Engineer: The target is ferrous iron transport protein A from Bacillota. The site mixes acidic and basic side chains with exposed backbone, so how does a nanobody repay the cost of stripping water from such polar groups?

The target sequence is: MEGNLDREPETATLSDLRLGQTGVMRSVNATGMVRNRLLDLGFLPGTRVTAVRRAPLGDPTAYRVRGAVLALRHEDASRVIAEPIPDLHMEAKQC

The starting nanobody is: EVQLVESGGGLVQAGGSLRLSCAASGRTSRINYMGWFRQAPGKERTFVARIYTYVPLTYYADSVKGRFTISRDNAKNTVYLQMNSLKPEDTAIYYCAAKVPDGYYPNRYYWGQGTQVTVSS

In silico complex, binder last:
């Protein structure tokens, strides 16, 4: 148990989600029109968001939220704090 | 297409300090976070610290909390690791890492070459 408890923390932003992975929104680190636009698109605290597709170069990423599919550029997705929902019980990695 | 160049490693007495630097170049706006990992001889690479680009979050391994500080110079796309109160068990190769979302490999890191830190007793 000792000596190597230095594990990488879980992911903390929407941009960290793998394709097919769902997270629960916690907050948006933006102000003004960027913040308002994200909130209007349905990126609200408590809302489930799933990464569904990425463009070939890795940006933008399409997210499913409240039944709609919306593309976000990396910068915007990286401003959204989200907690990943654990995978179905397959003995996935703990951290 | 992100390149990471590390510097600042060396030999230091226990209780001393070092500051590591990692300069990022290329498409740095796509970096979600940067951080440091370390690998001691015969051990696996382990997490040290992480700093996010677009949210005010930093994380530290339990073994370094209170002694190490990660910071970012936004103007230079450079991340620093200030290491104080160094112990012999901090001896390792320290690697800078940058996380860039990739459509097919979302967990992929870009890695620096590593810099040796040796703490003598």

Analyst: It needs to offer them new partners and pack closely around them. All structures and binding outcomes here are computed, and none is measured. Numbering runs sequentially along each chain, without an antibody scheme.

Engineer: The starting nanobody is our running best. Is its R50V variant a stronger binder or a weaker one?

Analyst: Much weaker, by prediction. Binder R50, in CDR2, forms a salt bridge with target E8 and rests against target P9. Valine has neither the charge nor the reach, which probably explains why no reliable pose emerges.

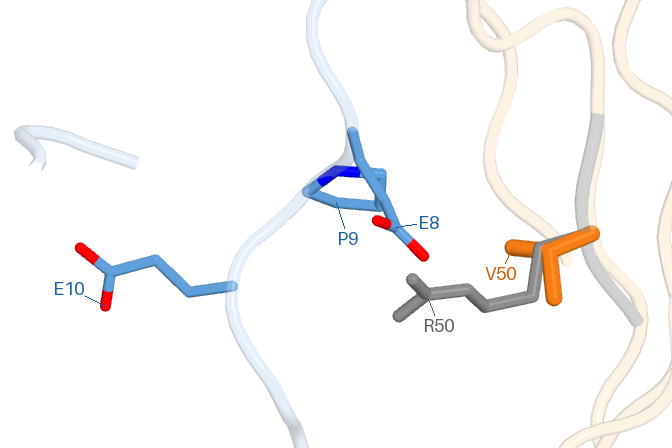
R50V, overlaid on the earlier pose near target E8, P9 and E10, with the old side chain gray, the new orange and the target blue. Throughout, dashed lines are the polar contacts of just the one model drawn; the description keeps to bonds found in a majority of the models.

Engineer: Suppose someone swaps in Y59G. Is that an upgrade?

Analyst: No, a predicted downgrade. The ring of binder Y59, also in CDR2, lies against target P9, a common aromatic–proline pairing. Glycine removes that surface, and the pose becomes uncertain.

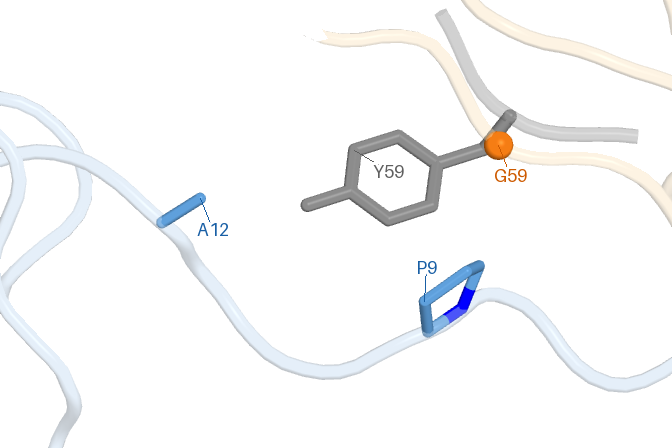
Y59G beside target P9 and A12.

Engineer: Judge R50H with Y54Q: does binding drop?

Analyst: Yes, predicted binding drops, with no dependable pose. Histidine is short and mostly neutral, an unlikely partner for target E8. Glutamine lacks the ring that binder Y54, in CDR2, lays against target E75, S78 and R79. Either substitution could be responsible.

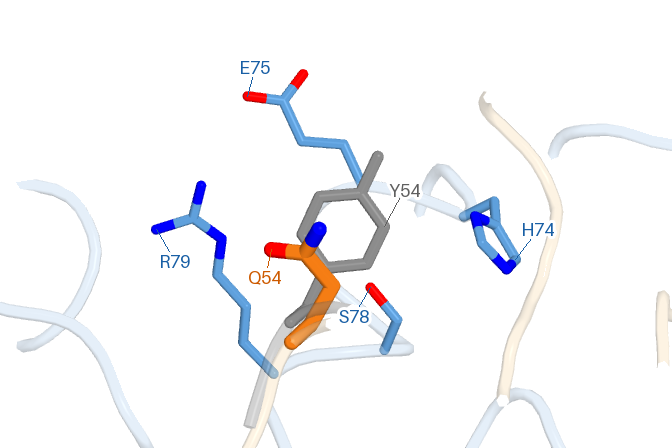
Y54Q among target H74, E75, S78 and R79.

Engineer: True or false: Y109F costs some binding.

Analyst: True, binding is predicted to fall. Binder Y109, in CDR3, both packs against target E8 and hydrogen-bonds to it. Phenylalanine keeps the ring yet gives no settled pose, suggesting that the hydroxyl matters.

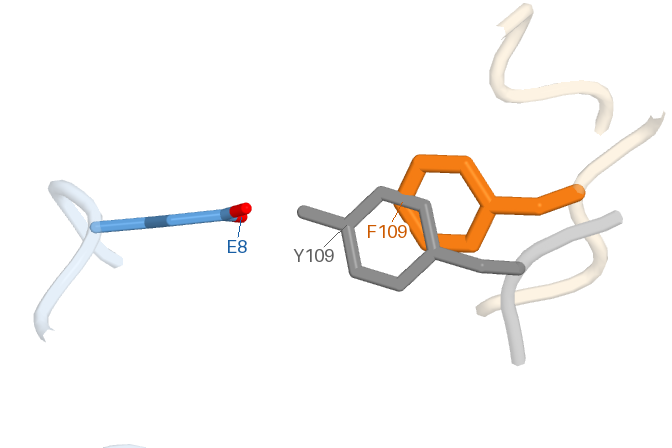
Y109F beside target E8.

Engineer: What happens to affinity with Y104S?

Analyst: Predicted affinity rises, making this the running best. Binder Y104, in CDR3, only grazes target P56, and serine makes no lasting contact. Binder R50 gains a hydrogen bond to the backbone of target E10, so the benefit may be indirect.

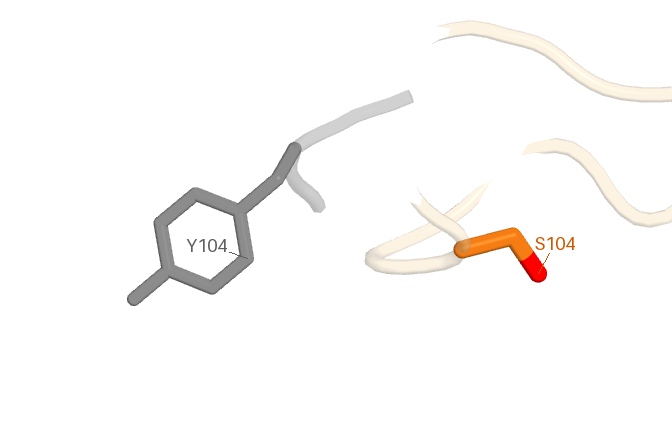
Y104S, with the old binder overlaid on the new pose.

Engineer: Can you tell me whether P56L damages the interface?

Analyst: Yes, predicted binding suffers badly, and the pose is unresolved. Binder P56 merely brushes target N29, so lost contact explains little. Proline's rigidity may hold CDR2 in shape.

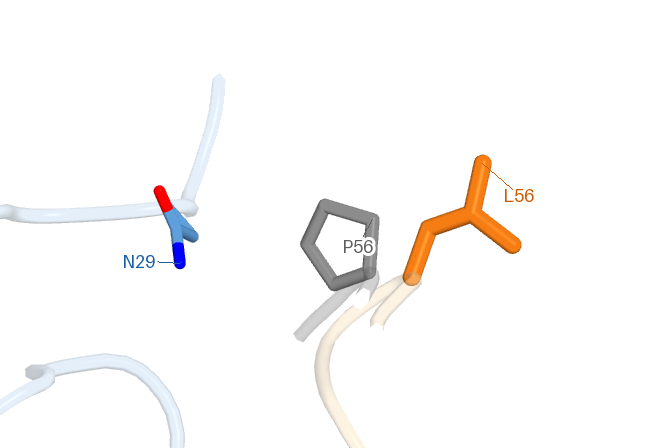
P56L near target N29.

Engineer: Is the L57Y variant stronger or weaker than the running best?

Analyst: Far weaker, as modelled. Binder L57, in CDR2, makes a hydrophobic contact with I81 on a target strand. Tyrosine yields no convincing pose, perhaps because its larger, polar-tipped ring fits poorly there.

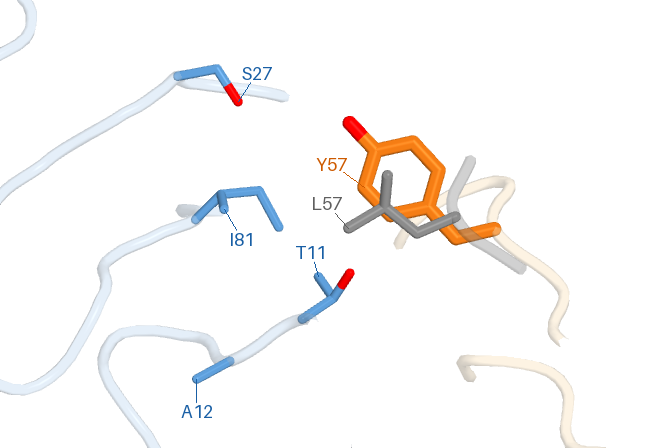
L57Y among target T11, A12, S27 and I81.

Engineer: Would S29Y together with Y109F be an upgrade?

Analyst: No, a large predicted downgrade, without a trustworthy pose. Binder S29, in CDR1, lightly touches target H74, and tyrosine adds bulk there. Y109F again removes a hydrogen bond to target E8 and was unfavorable alone, so the share due to S29Y is unclear.

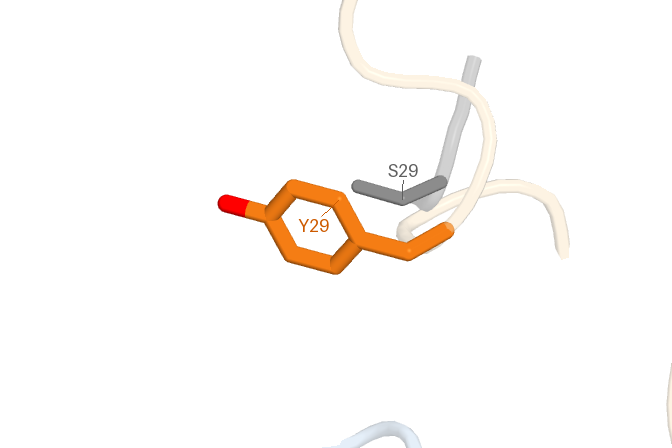
S29Y, with no target residue close enough to draw.

Engineer: Judge R108Q: does binding drop?

Analyst: No, predicted binding climbs, and the running best now carries Y104S and R108Q. Neither arginine nor glutamine at this CDR3 position holds a steady contact with the target, so the contacts don't explain the gain.

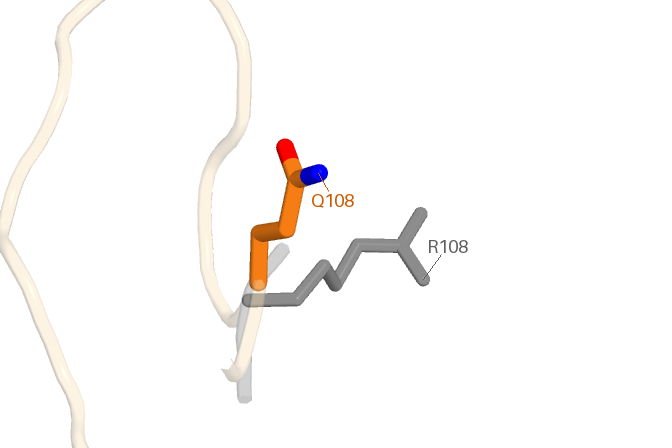
R108Q, with no target residue close enough to draw.

Engineer: True or false: R30Y costs binding.

Analyst: False, predicted binding is about the same, so the running best stands. Binder R30, in CDR1, hydrogen-bonds to target H74 through its backbone. Tyrosine keeps that bond and adds packing against target D59, to no clear benefit.

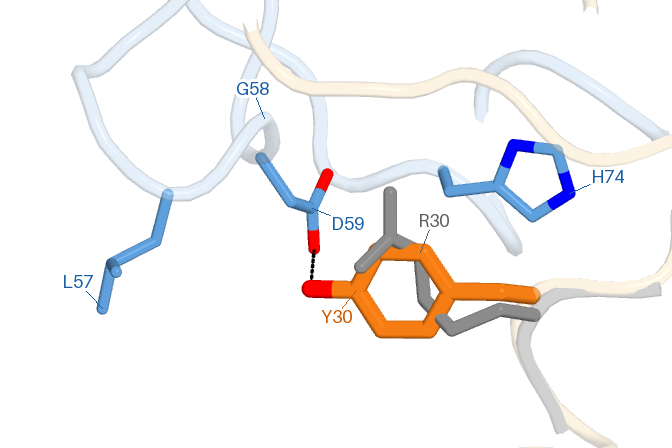
R30Y near target L57, G58, D59 and H74.

Engineer: What does Y59H do to affinity?

Analyst: Predicted affinity falls. Histidine still rests on target P9, and binder Y33 gains a hydrogen bond to target E8, but framework F37 loses its packing against E8. With glycine also unfavorable, this position seems to prefer tyrosine's larger ring.

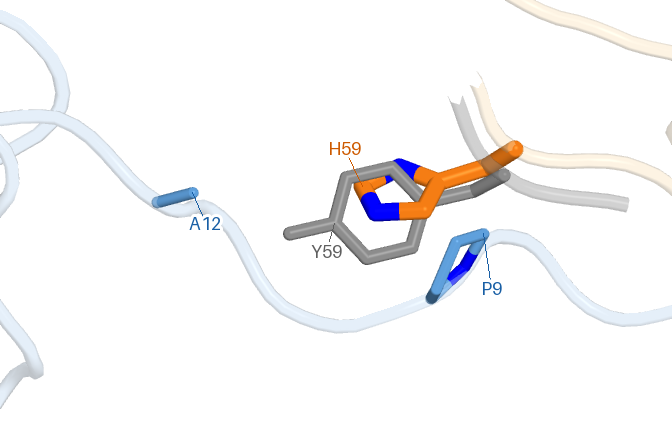
Y59H beside target P9 and A12.

Engineer: Does T53V with K99R damage the interface?

Analyst: No, binding is expected to benefit, and both join the running best. Neither binder position, 53 in CDR2 or 99 in CDR3, steadily contacts the target before or after. Binder R30 gains packing against target H74, possibly through a loop adjustment, but neither substitution can be credited alone.

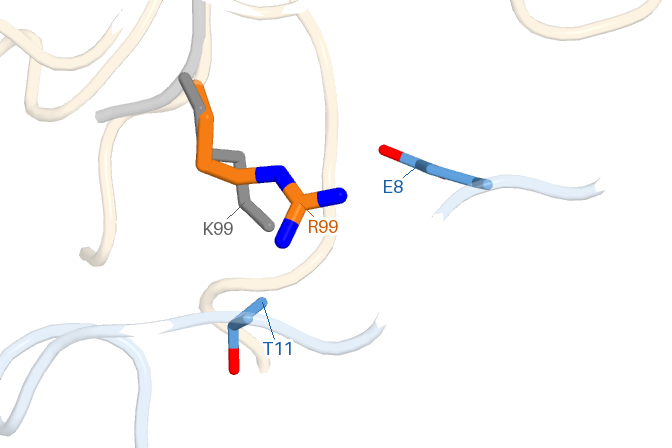
K99R near target E8 and T11.

Engineer: Is the V55I variant stronger or weaker?

Analyst: Much weaker, in the prediction. Binder V55, in CDR2, nestles among target T13, N29, R79 and I81, and isoleucine loses T13. Binder Y52 and Y59 gain hydrogen bonds to target T11, but Y52 loses its bond to the backbone of target A12, and binder R50 loses those to target P9 and E10. One extra carbon apparently displaces a whole network.

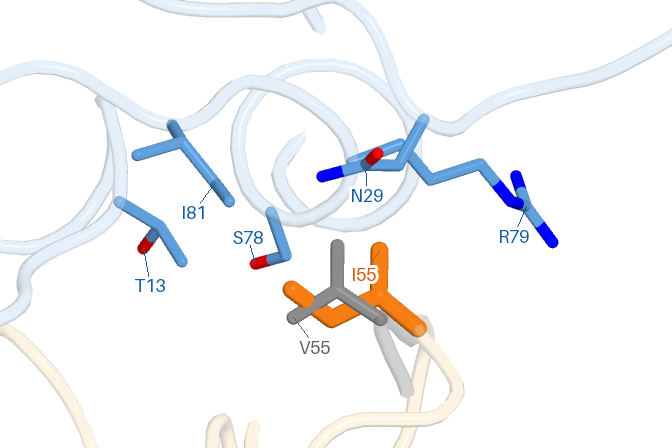
V55I among target T13, N29, S78, R79 and I81.

Engineer: Suppose R50H goes in alone. Is that an upgrade?

Analyst: No, a steep predicted downgrade, leaving the pose in doubt. Binder R50 now bonds to the backbone of target P9 and E10 as well as pairing with E8. Like valine, histidine probably cannot replace arginine's long, charged array of hydrogen-bond donors.

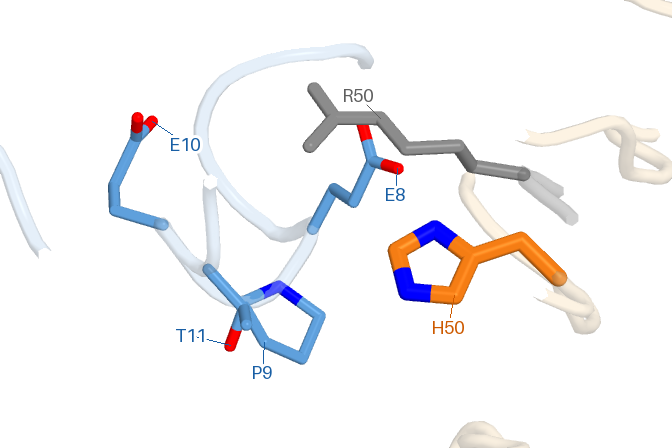
R50H near target E8, P9, E10 and T11.

Engineer: Judge N32Q: does binding drop?

Analyst: Yes, predicted binding drops sharply. Binder N32, in CDR1, hydrogen-bonds to target T13, S15, D16 and S78, whereas glutamine only skims S78. Binder R30 also loses its packing on target H74, and binder R50 its bond to target P9. The amide is the same, so length is the likely problem.

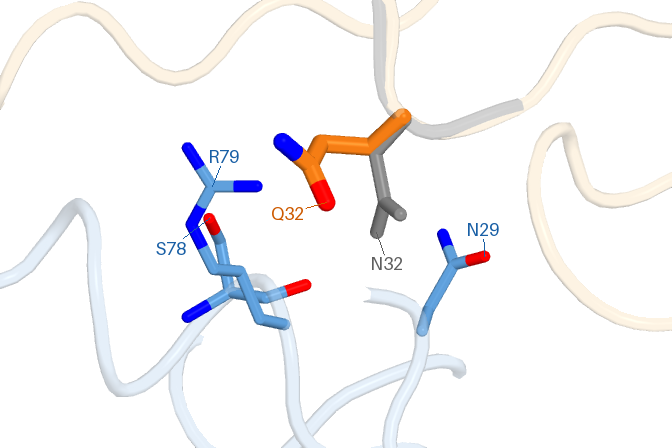
N32Q near target N29, S78 and R79, with the old binder overlaid on the new pose.

Engineer: True or false: R30K costs binding.

Analyst: False, predicted binding is roughly retained, and the running best keeps arginine. Lysine trades a hydrogen bond to the backbone of target G58 for a salt bridge with target D59, preserving both kinds of contact with target H74. As with tyrosine, the surviving backbone bond may explain the tolerance.

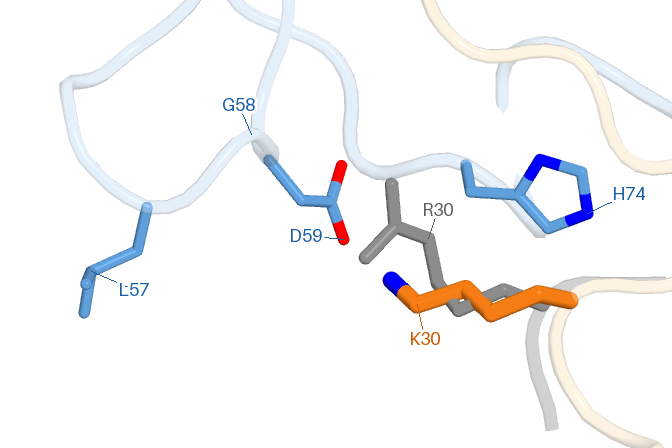
R30K near target L57, G58, D59 and H74.

Engineer: What happens to affinity with N32F?

Analyst: Predicted affinity falls steeply, and no credible pose appears. Phenylalanine's side chain cannot hydrogen-bond to target T13, S15, D16 or S78. Taken with glutamine, this suggests a polar site with little spare room.

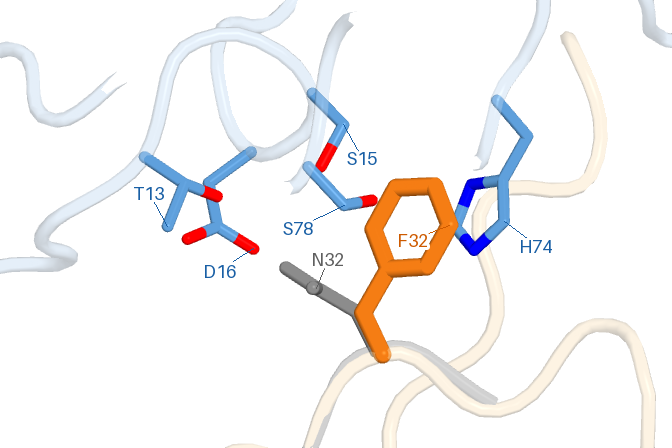
N32F, overlaid on the earlier pose among target T13, S15, D16, H74 and S78.

Engineer: Would G103R damage the interface?

Analyst: Yes, predicted binding suffers greatly. Binder G103, in CDR3, sits lightly against target L19 and R54, while arginine finds no stable contact. New packing of binder Y33 on target D16 and binder D102 on target G58 doesn't compensate. The loop may need glycine's flexibility, or target R54 may repel the added charge.

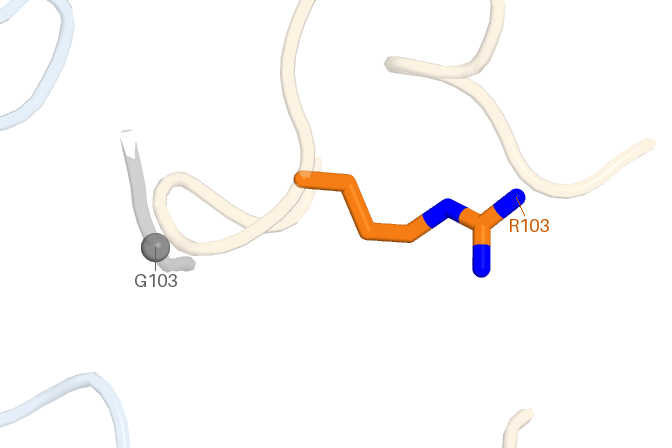
G103R, with the old binder overlaid on the new pose.

Engineer: Is the Y54V variant stronger or weaker?

Analyst: Far weaker, by prediction, with no well-defined pose. Binder Y54 spreads across target E75, S78 and R79, and its backbone bonds to target N29. Valine is probably too small to cover that helical surface, a reading consistent with the earlier variant containing Y54Q.

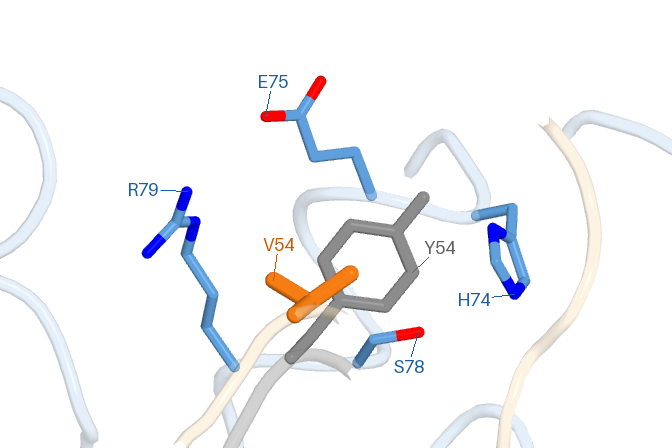
Y54V among target H74, E75, S78 and R79.

Engineer: Which design comes out best overall?

Analyst: The one carrying T53V, K99R, Y104S and R108Q. It is predicted to bind far better than the start, though its modelled interface is only moderately certain.

Its sequence is: EVQLVESGGGLVQAGGSLRLSCAASGRTSRINYMGWFRQAPGKERTFVARIYVYVPLTYYADSVKGRFTISRDNAKNTVYLQMNSLKPEDTAIYYCAARVPDGSYPNQYYWGQGTQVTVSS

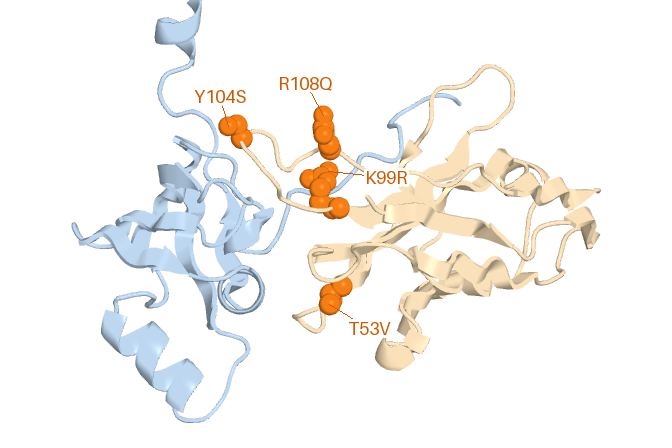
The final complex, with the target pale blue, the binder pale orange and the substituted side chains as orange spheres.

Engineer: So what does this target want from a binder?

Analyst: The predictions favor surrounding target E8 with binder R50's charge and Y109's hydroxyl, and covering target P9 with Y59's ring. They favor a short amide at binder 32 for target T13, S15, D16 and S78, and a broad ring at binder 54 against the helix bearing E75 and R79. Near target I81, they prefer the snug aliphatic side chains of binder V55 and L57.

They disfavor added bulk at binder 32, 55 and 57, and replacing binder P56 or G103, which may shape their loops. Binder 30 tolerates lysine or tyrosine. The predicted gains all come from positions with little or no direct contact, so the advice is to preserve the closely fitted core and vary the residues around it.